The target was a DUF1659 domain-containing protein from Bacillota, possibly just one domain of it: MAVTATPSDSRLQMKFQTGFDENGNPVVKTKTLNGVKSAAGNQDLYDIAQGLAGLQVHNLVTIRRIDEVELTESI

The starting binder was an antibody Fv, numbered here sequentially along each chain: VH: EVHLVESGGGLVQPGRSLRLSCAASGFSSKFSLYHWVRQAPGKGLEWVSDIFTNLSIIGYADSVKGRFTVSRDNAKNSLYLQMNSLRGEDTAIYYCAKVQFGNKRGNYYEKDVWGQGTTVTVSS VL: DIQMTQSPILLSASVGDRVTITCRASQSIFLAVNWYQQRTNGSPRLLIYASSNLQSGVPSRFSGSGSGTDFTLTINSLQPDDEADYYCQQGDNLDIWTFGAGTRLEIK

The site combined a largely helical stretch of the target, from Asp44 to Leu55, with neighbouring strands and loops. The heavy-chain CDRs, or binding loops, covered target Ile48, Leu52 and Leu55 and reached Val36 and Lys37. The light-chain loops met target Phe16, Lys31 and Leu33 on the strands, and Gln56 and His58 in a loop. All structures were computer models, and all effects on binding were predicted from them rather than measured.

## Variant 1

Light-chain N53R and D95Q scored above the starting design, and this variant became the reference. Neither original residue had a stable contact. Now Arg53 in CDR-L2 hydrogen-bonded to the backbone of target Gly54, and Gln95 in CDR-L3 rested against target Leu33. Longer side chains plausibly supplied the reach, though either mutation could account for the gain.

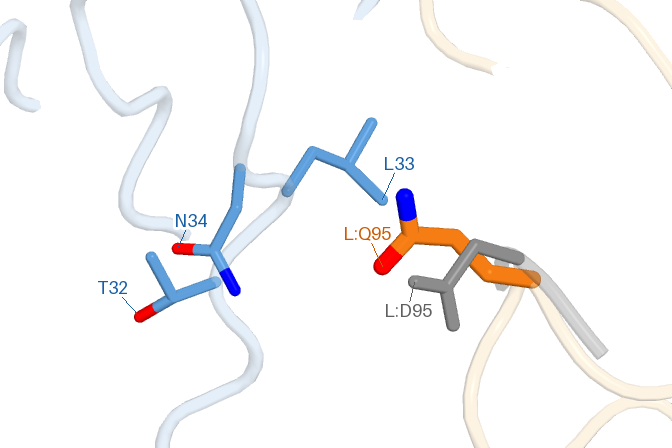
Light-chain D95Q, with the old side chain in gray, the new in orange, and target Thr32, Leu33 and Asn34 in blue. The close-ups each come from a single predicted structure, whose polar contacts are dashed; only those that persist from model to model count as bonds in the text.

## Variant 2

Light-chain F30E, L31E and D92Q were predicted to be damaging. In the reference, Phe30 and Leu31 of CDR-L1 covered target Phe16, and Asp92 of CDR-L3 formed a salt bridge with target Lys31. The variant could not be placed reliably, so the loss of hydrophobic cover and charge pairing is only a possible explanation.

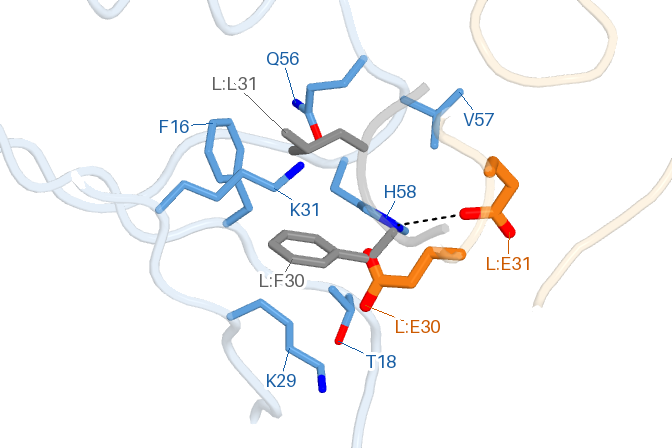
Light-chain F30E and L31E with target Phe16, Lys31, Gln56 and His58.

## Variant 3

Heavy-chain L55H with light-chain F30H scored level with the reference and was not kept. In CDR-H2, His55 gave up leucine's packing against target Leu45 and Ile48, while light-chain His30 retained only target Lys29. New backbone hydrogen bonds from CDR-H2 to target Gly35 and Lys37 may have compensated.

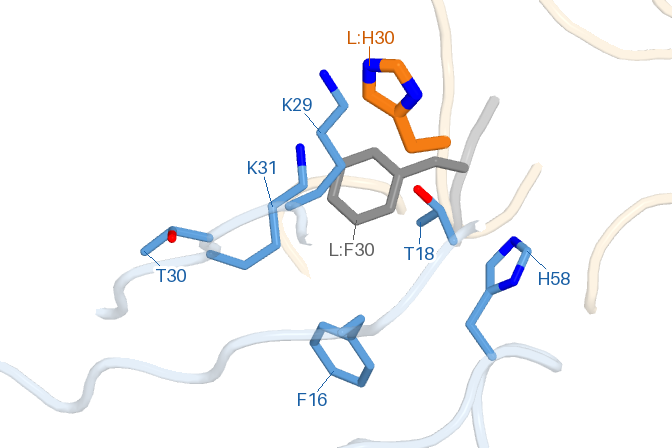
Light-chain F30H with target Phe16, Lys29, Lys31 and His58.

## Variant 4

Light-chain L31K and R53Y came out behind in the prediction. Both new residues merely grazed target Val57, replacing leucine's packing and arginine's hydrogen bond. Light-chain Phe30 also lost its hold on target Phe16 and Lys31, suggesting a wider disturbance of CDR-L1.

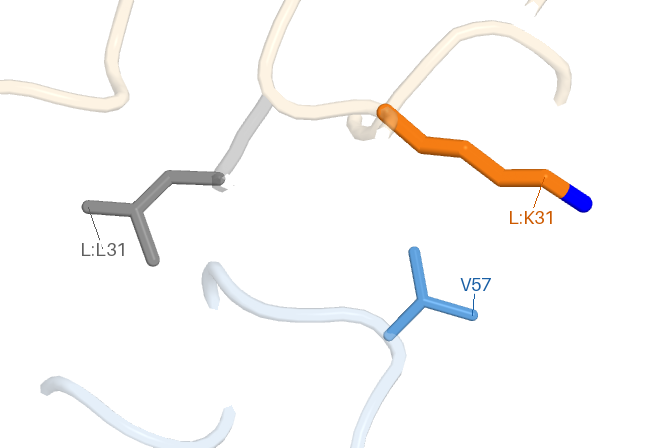
Light-chain L31K near target Val57, with the old binder laid onto the new pose.

## Variant 5

Heavy-chain S56A and light-chain A50S were predicted to be tolerated, leaving the reference unchanged. The new CDR-L2 serine hydrogen-bonded to the backbone of target Leu55 and Gln56. Losses perhaps offset this: the CDR-H2 alanine only brushed target Lys37, and light-chain Arg53 released target Gly54.

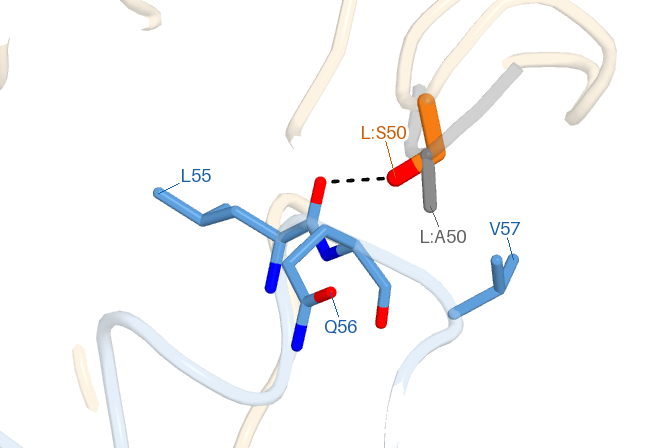
Light-chain A50S beside target Leu55, Gln56 and Val57.

## Variant 6

Heavy-chain L55Y and I57L made little predicted difference and were not adopted. Tyr55 withdrew from target Leu45 and Ile48, whereas Leu57 kept target Val36 and added Leu33. CDR-H2 appeared to trade one hydrophobic patch for another.

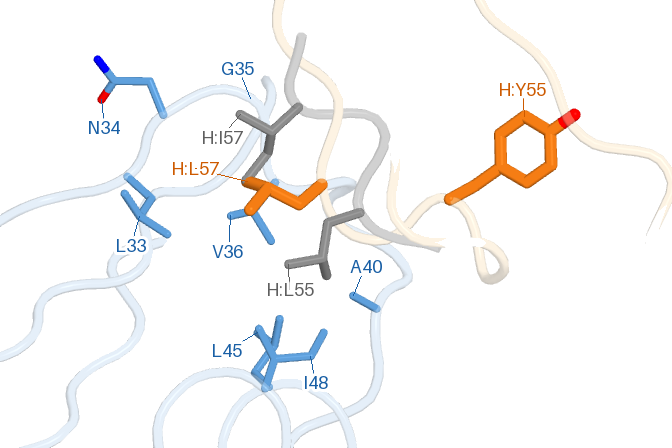
Heavy-chain I57L and L55Y with target Leu33, Val36, Leu45 and Ile48.

## Variant 7

Heavy-chain Y108T with light-chain F30L and A50Y gave a predicted loss. Light-chain Leu30 lacked phenylalanine's contact with target Thr18 and its backbone hydrogen bond to target His58. Light-chain Tyr50 added contacts with target Leu55 and Val57, so local gains did not guarantee a better design. Position 108 in CDR-H3 had no stable contact either way.

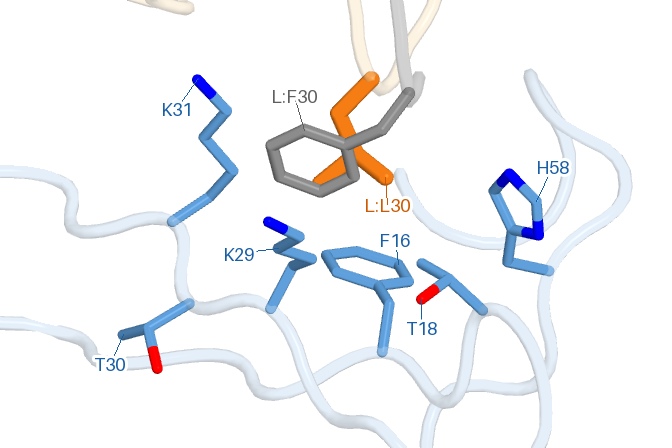
Light-chain F30L with target Phe16, Thr18, Lys31 and His58.

## Variant 8

Heavy-chain V99Y, F101Q and Y108F, all in CDR-H3, scored about even with the reference, which stayed. Gln101 lost phenylalanine's packing against target Gly51 and Leu52, but Phe108 took over at Gly51; Tyr99 remained unengaged. A glycine leaves room on a helix for a flat ring, and one ring may have stood in for another.

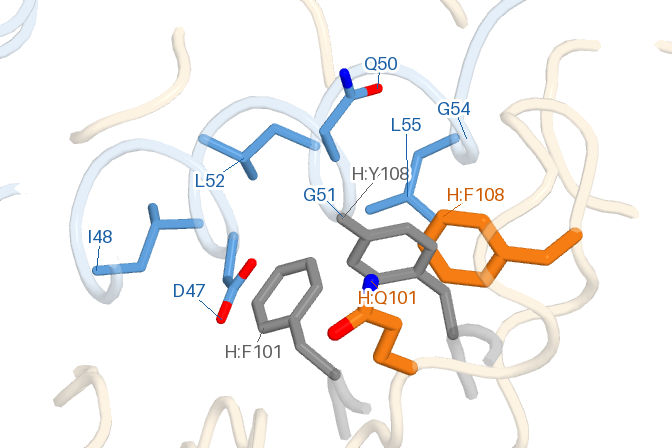
Heavy-chain F101Q and Y108F with target Asp47, Gln50, Gly51 and Leu52.

## Variant 9

The prediction was neutral for heavy-chain L55Y, S56D and R105T, and none was retained. This time Tyr55 lay against target Ile48 and hydrogen-bonded to target Asp44, while Asp56 stayed against target Lys37. In CDR-H3, Thr105 lost arginine's hydrogen bond to target Tyr46, possibly cancelling the new bond.

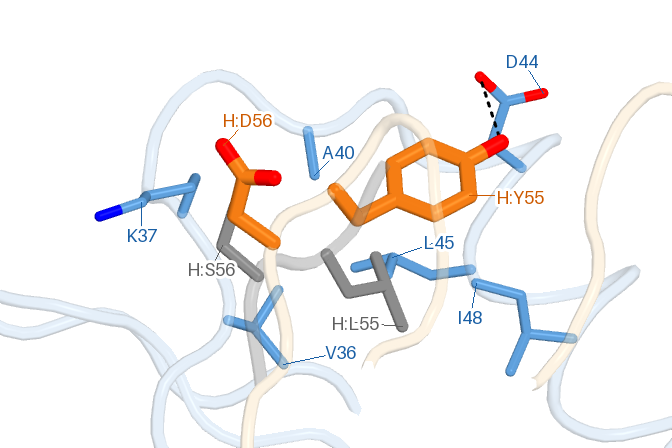
Heavy-chain L55Y and S56D with target Lys37, Asp44 and Ile48.

## Variant 10

Heavy-chain V99A and E110Q scored below the reference. Before and after, these CDR-H3 positions offered only a glancing touch, from residue 110 to target Leu55. Some packing was even gained elsewhere, so the contacts did not explain the result.

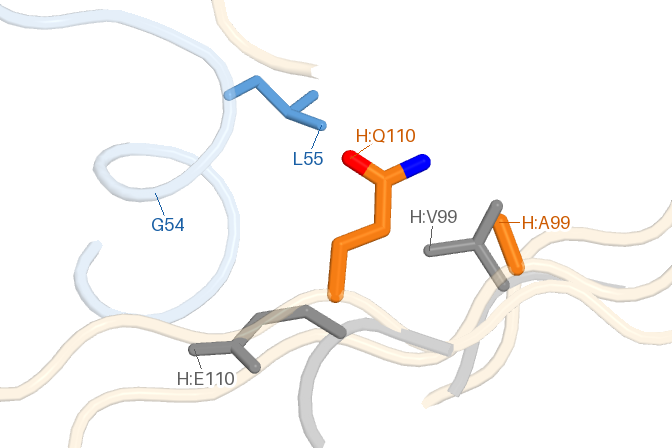
Heavy-chain E110Q and V99A near target Gly54 and Leu55.

## Variant 11

Heavy-chain F31P and I57A with light-chain A32D produced a large predicted gain, and all three entered the reference. In CDR-H1, Pro31 kept phenylalanine's contacts with target Asp44, Asp47 and Ile48. Heavy-chain Ala57 met target Leu33 as well as Val36, while light-chain Asp32 in CDR-L1 only skimmed target Gln56, where alanine had packed.

Heavy-chain Asn54 now hydrogen-bonded to target Asp44, which lost its salt bridge to heavy-chain Lys30, and heavy-chain Leu55 reached target Val36. Smaller side chains may have let CDR-H2 settle closer, although no mutation was tested alone.

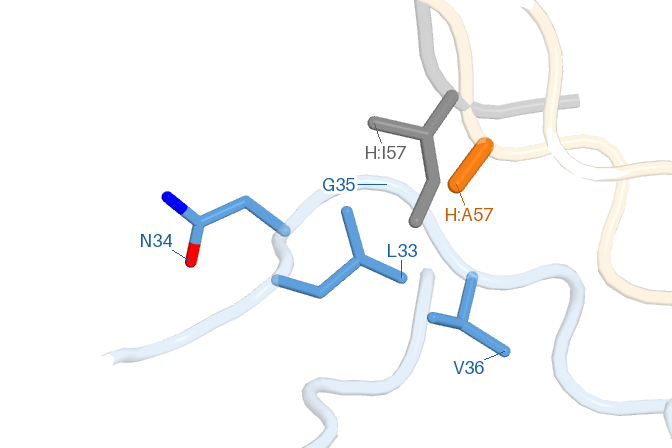
Heavy-chain I57A beside target Leu33 to Val36.

## Variant 12

Heavy-chain P31H and light-chain D92F fell behind the new reference in the prediction. The histidine lost proline's contact with target Asp47. The phenylalanine preserved the backbone hydrogen bond to target Lys31 but, being uncharged, could not keep the salt bridge. Either loss could have mattered.

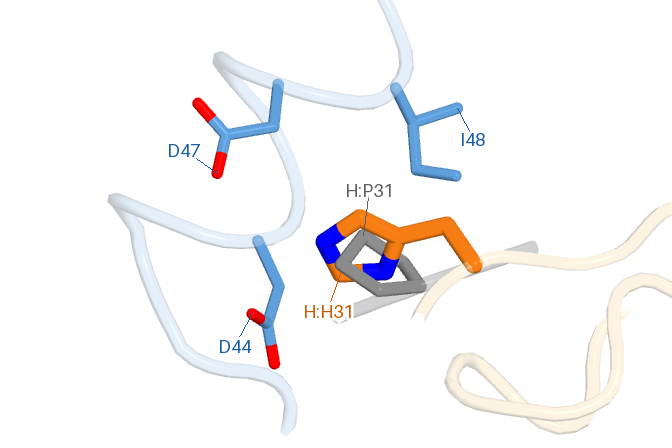
Heavy-chain P31H with target Asp44, Asp47 and Ile48.

## Variant 13

Heavy-chain R105S, Y108G and Y109L were tolerated in the prediction but not carried forward. Removing the Tyr108 ring ended its packing against target Gln50, Gly51 and Gly54, while Leu109 picked up target Leu55 and position 105 stayed free. CDR-H3 again seemed able to redistribute its contacts.

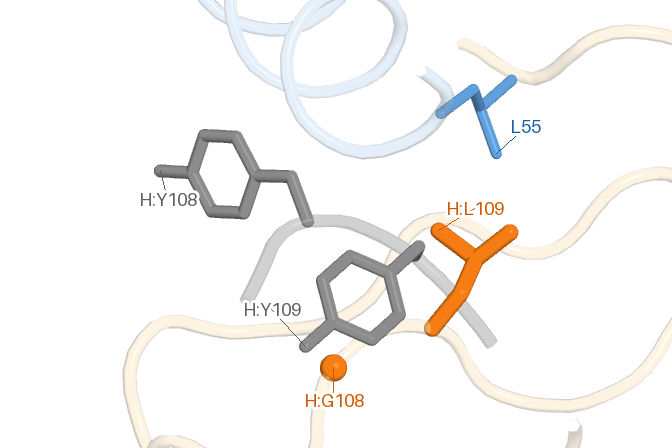
Heavy-chain Y108G and Y109L near target Leu55, with the old binder laid onto the new pose.

## Variant 14

Heavy-chain A57I and Y108L scored far below the reference. Ile57 still met target Leu33 and Val36, but nearby heavy-chain Leu55 lost target Val36 and a backbone hydrogen bond to target Lys37. This fitted the idea that bulk at 57 held CDR-H2 away. Leu108 also lost tyrosine's contacts, but glycine there had been tolerated, making Ile57 the likelier cause.

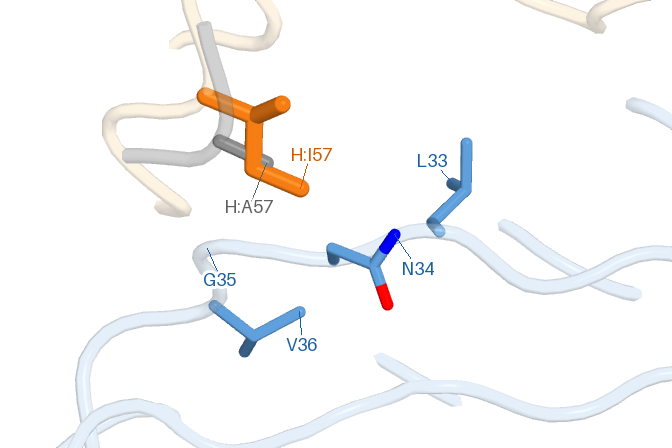
Heavy-chain A57I beside target Leu33 to Val36.

## Variant 15

A large predicted loss followed heavy-chain L55M and light-chain L31S. The methionine abandoned leucine's packing against target Val36, Asp44, Leu45 and Ile48, along with the backbone bond to target Lys37. The small, polar serine lost packing against target Lys31 and Gln56. Both chains loosened at these positions, so the blame could not be divided.

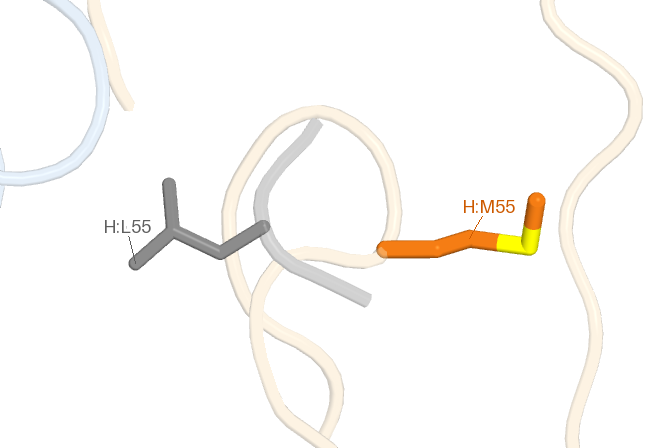
Heavy-chain L55M, with the old binder laid onto the new pose and no target residue close enough to draw.

## Variant 16

Heavy-chain P31L and light-chain Q95F were predicted to be severely damaging. The leucine kept only target Ile48, and heavy-chain Asn54 and Leu55 both let go of target Asp44. The phenylalanine still met target Leu33 but lacked glutamine's hydrogen bond to the backbone of target Asn34. Hydrophobic bulk apparently could not replace these interactions.

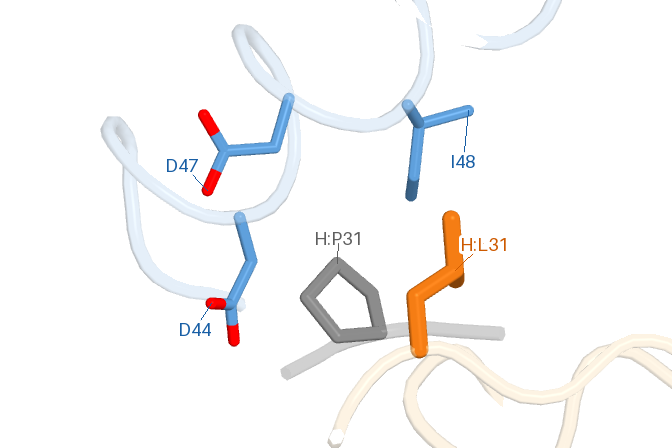
Heavy-chain P31L with target Asp44, Asp47 and Ile48.

## Variant 17

Heavy-chain R105W with light-chain L94T came out far behind in the prediction. Neither residue at heavy-chain 105 had a stable contact, which pointed toward CDR-L3. There Leu94 had lain against target Lys31 and Leu33, whereas the shorter, more polar threonine made only faint contacts. Light-chain Gln95 also lost its bond to target Asn34.

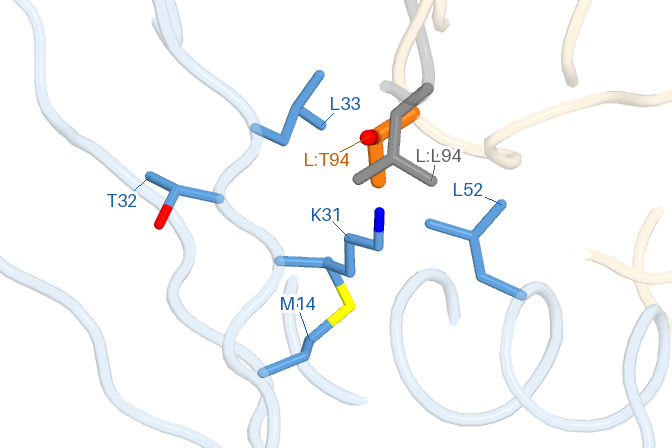
Light-chain L94T with target Met14, Lys31, Leu33 and Leu52.

## Variant 18

Heavy-chain S32A and F52Y were predicted to be advantageous and joined the reference. Like their predecessors, Ala32 in CDR-H1 grazed target Ile48, and Tyr52 in CDR-H2 covered target Leu33, Ile48 and Leu52. These unchanged contacts did not explain the gain, though new packing of heavy-chain Tyr109 against target Leu55 and light-chain Phe30 against target Gln56 suggested a subtle adjustment.

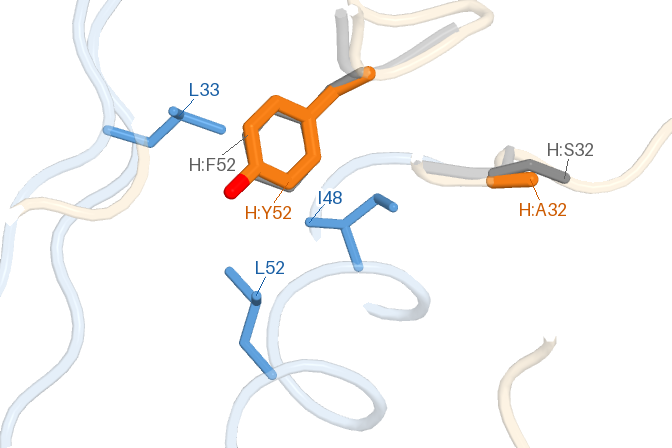
Heavy-chain F52Y and S32A with target Leu33, Ile48 and Leu52.

## The resulting design

Variant 18 was the best overall, scoring far above the start with a confidently modelled interface. It carried heavy-chain F31P, S32A, F52Y and I57A, and light-chain A32D, N53R and D95Q.

Its sequence was: VH: EVHLVESGGGLVQPGRSLRLSCAASGFSSKPALYHWVRQAPGKGLEWVSDIYTNLSAIGYADSVKGRFTVSRDNAKNSLYLQMNSLRGEDTAIYYCAKVQFGNKRGNYYEKDVWGQGTTVTVSS VL: DIQMTQSPILLSASVGDRVTITCRASQSIFLDVNWYQQRTNGSPRLLIYASSRLQSGVPSRFSGSGSGTDFTLTINSLQPDDEADYYCQQGDNLQIWTFGAGTRLEIK

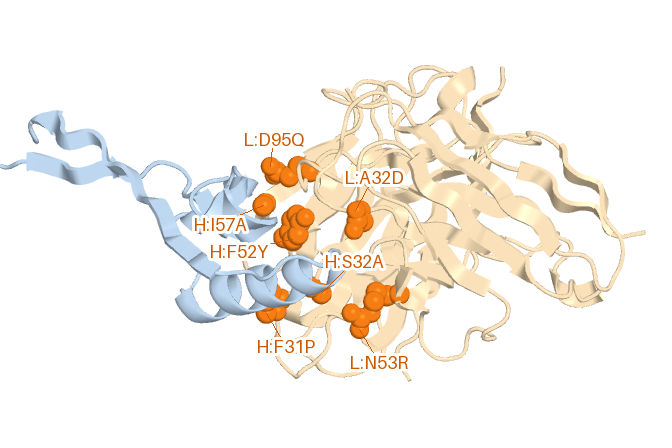
The final complex, with the target pale blue, the binder pale orange, and side chains that differ from the start as orange spheres.

On the heavy chain, the predictions favored an aromatic residue at 52 over target Leu33, Ile48 and Leu52, accompanied by compact Pro31 and Ala57. In that arrangement, heavy-chain Asn54 hydrogen-bonded to target Asp44, and heavy-chain Leu55 covered target Val36, Leu45 and Ile48. CDR-H3 was more forgiving, though not uniformly.

On the light chain, they favored hydrophobic Phe30, Leu31 and Leu94, an acidic Asp92 facing target Lys31, and Gln95 as a hydrogen-bond partner for the backbone of target Asn34. The changes to avoid, all inferred from combined mutations, were restoring bulk at heavy-chain 31 or 57, making light-chain 31 or 94 polar, and removing the charge at light-chain 92.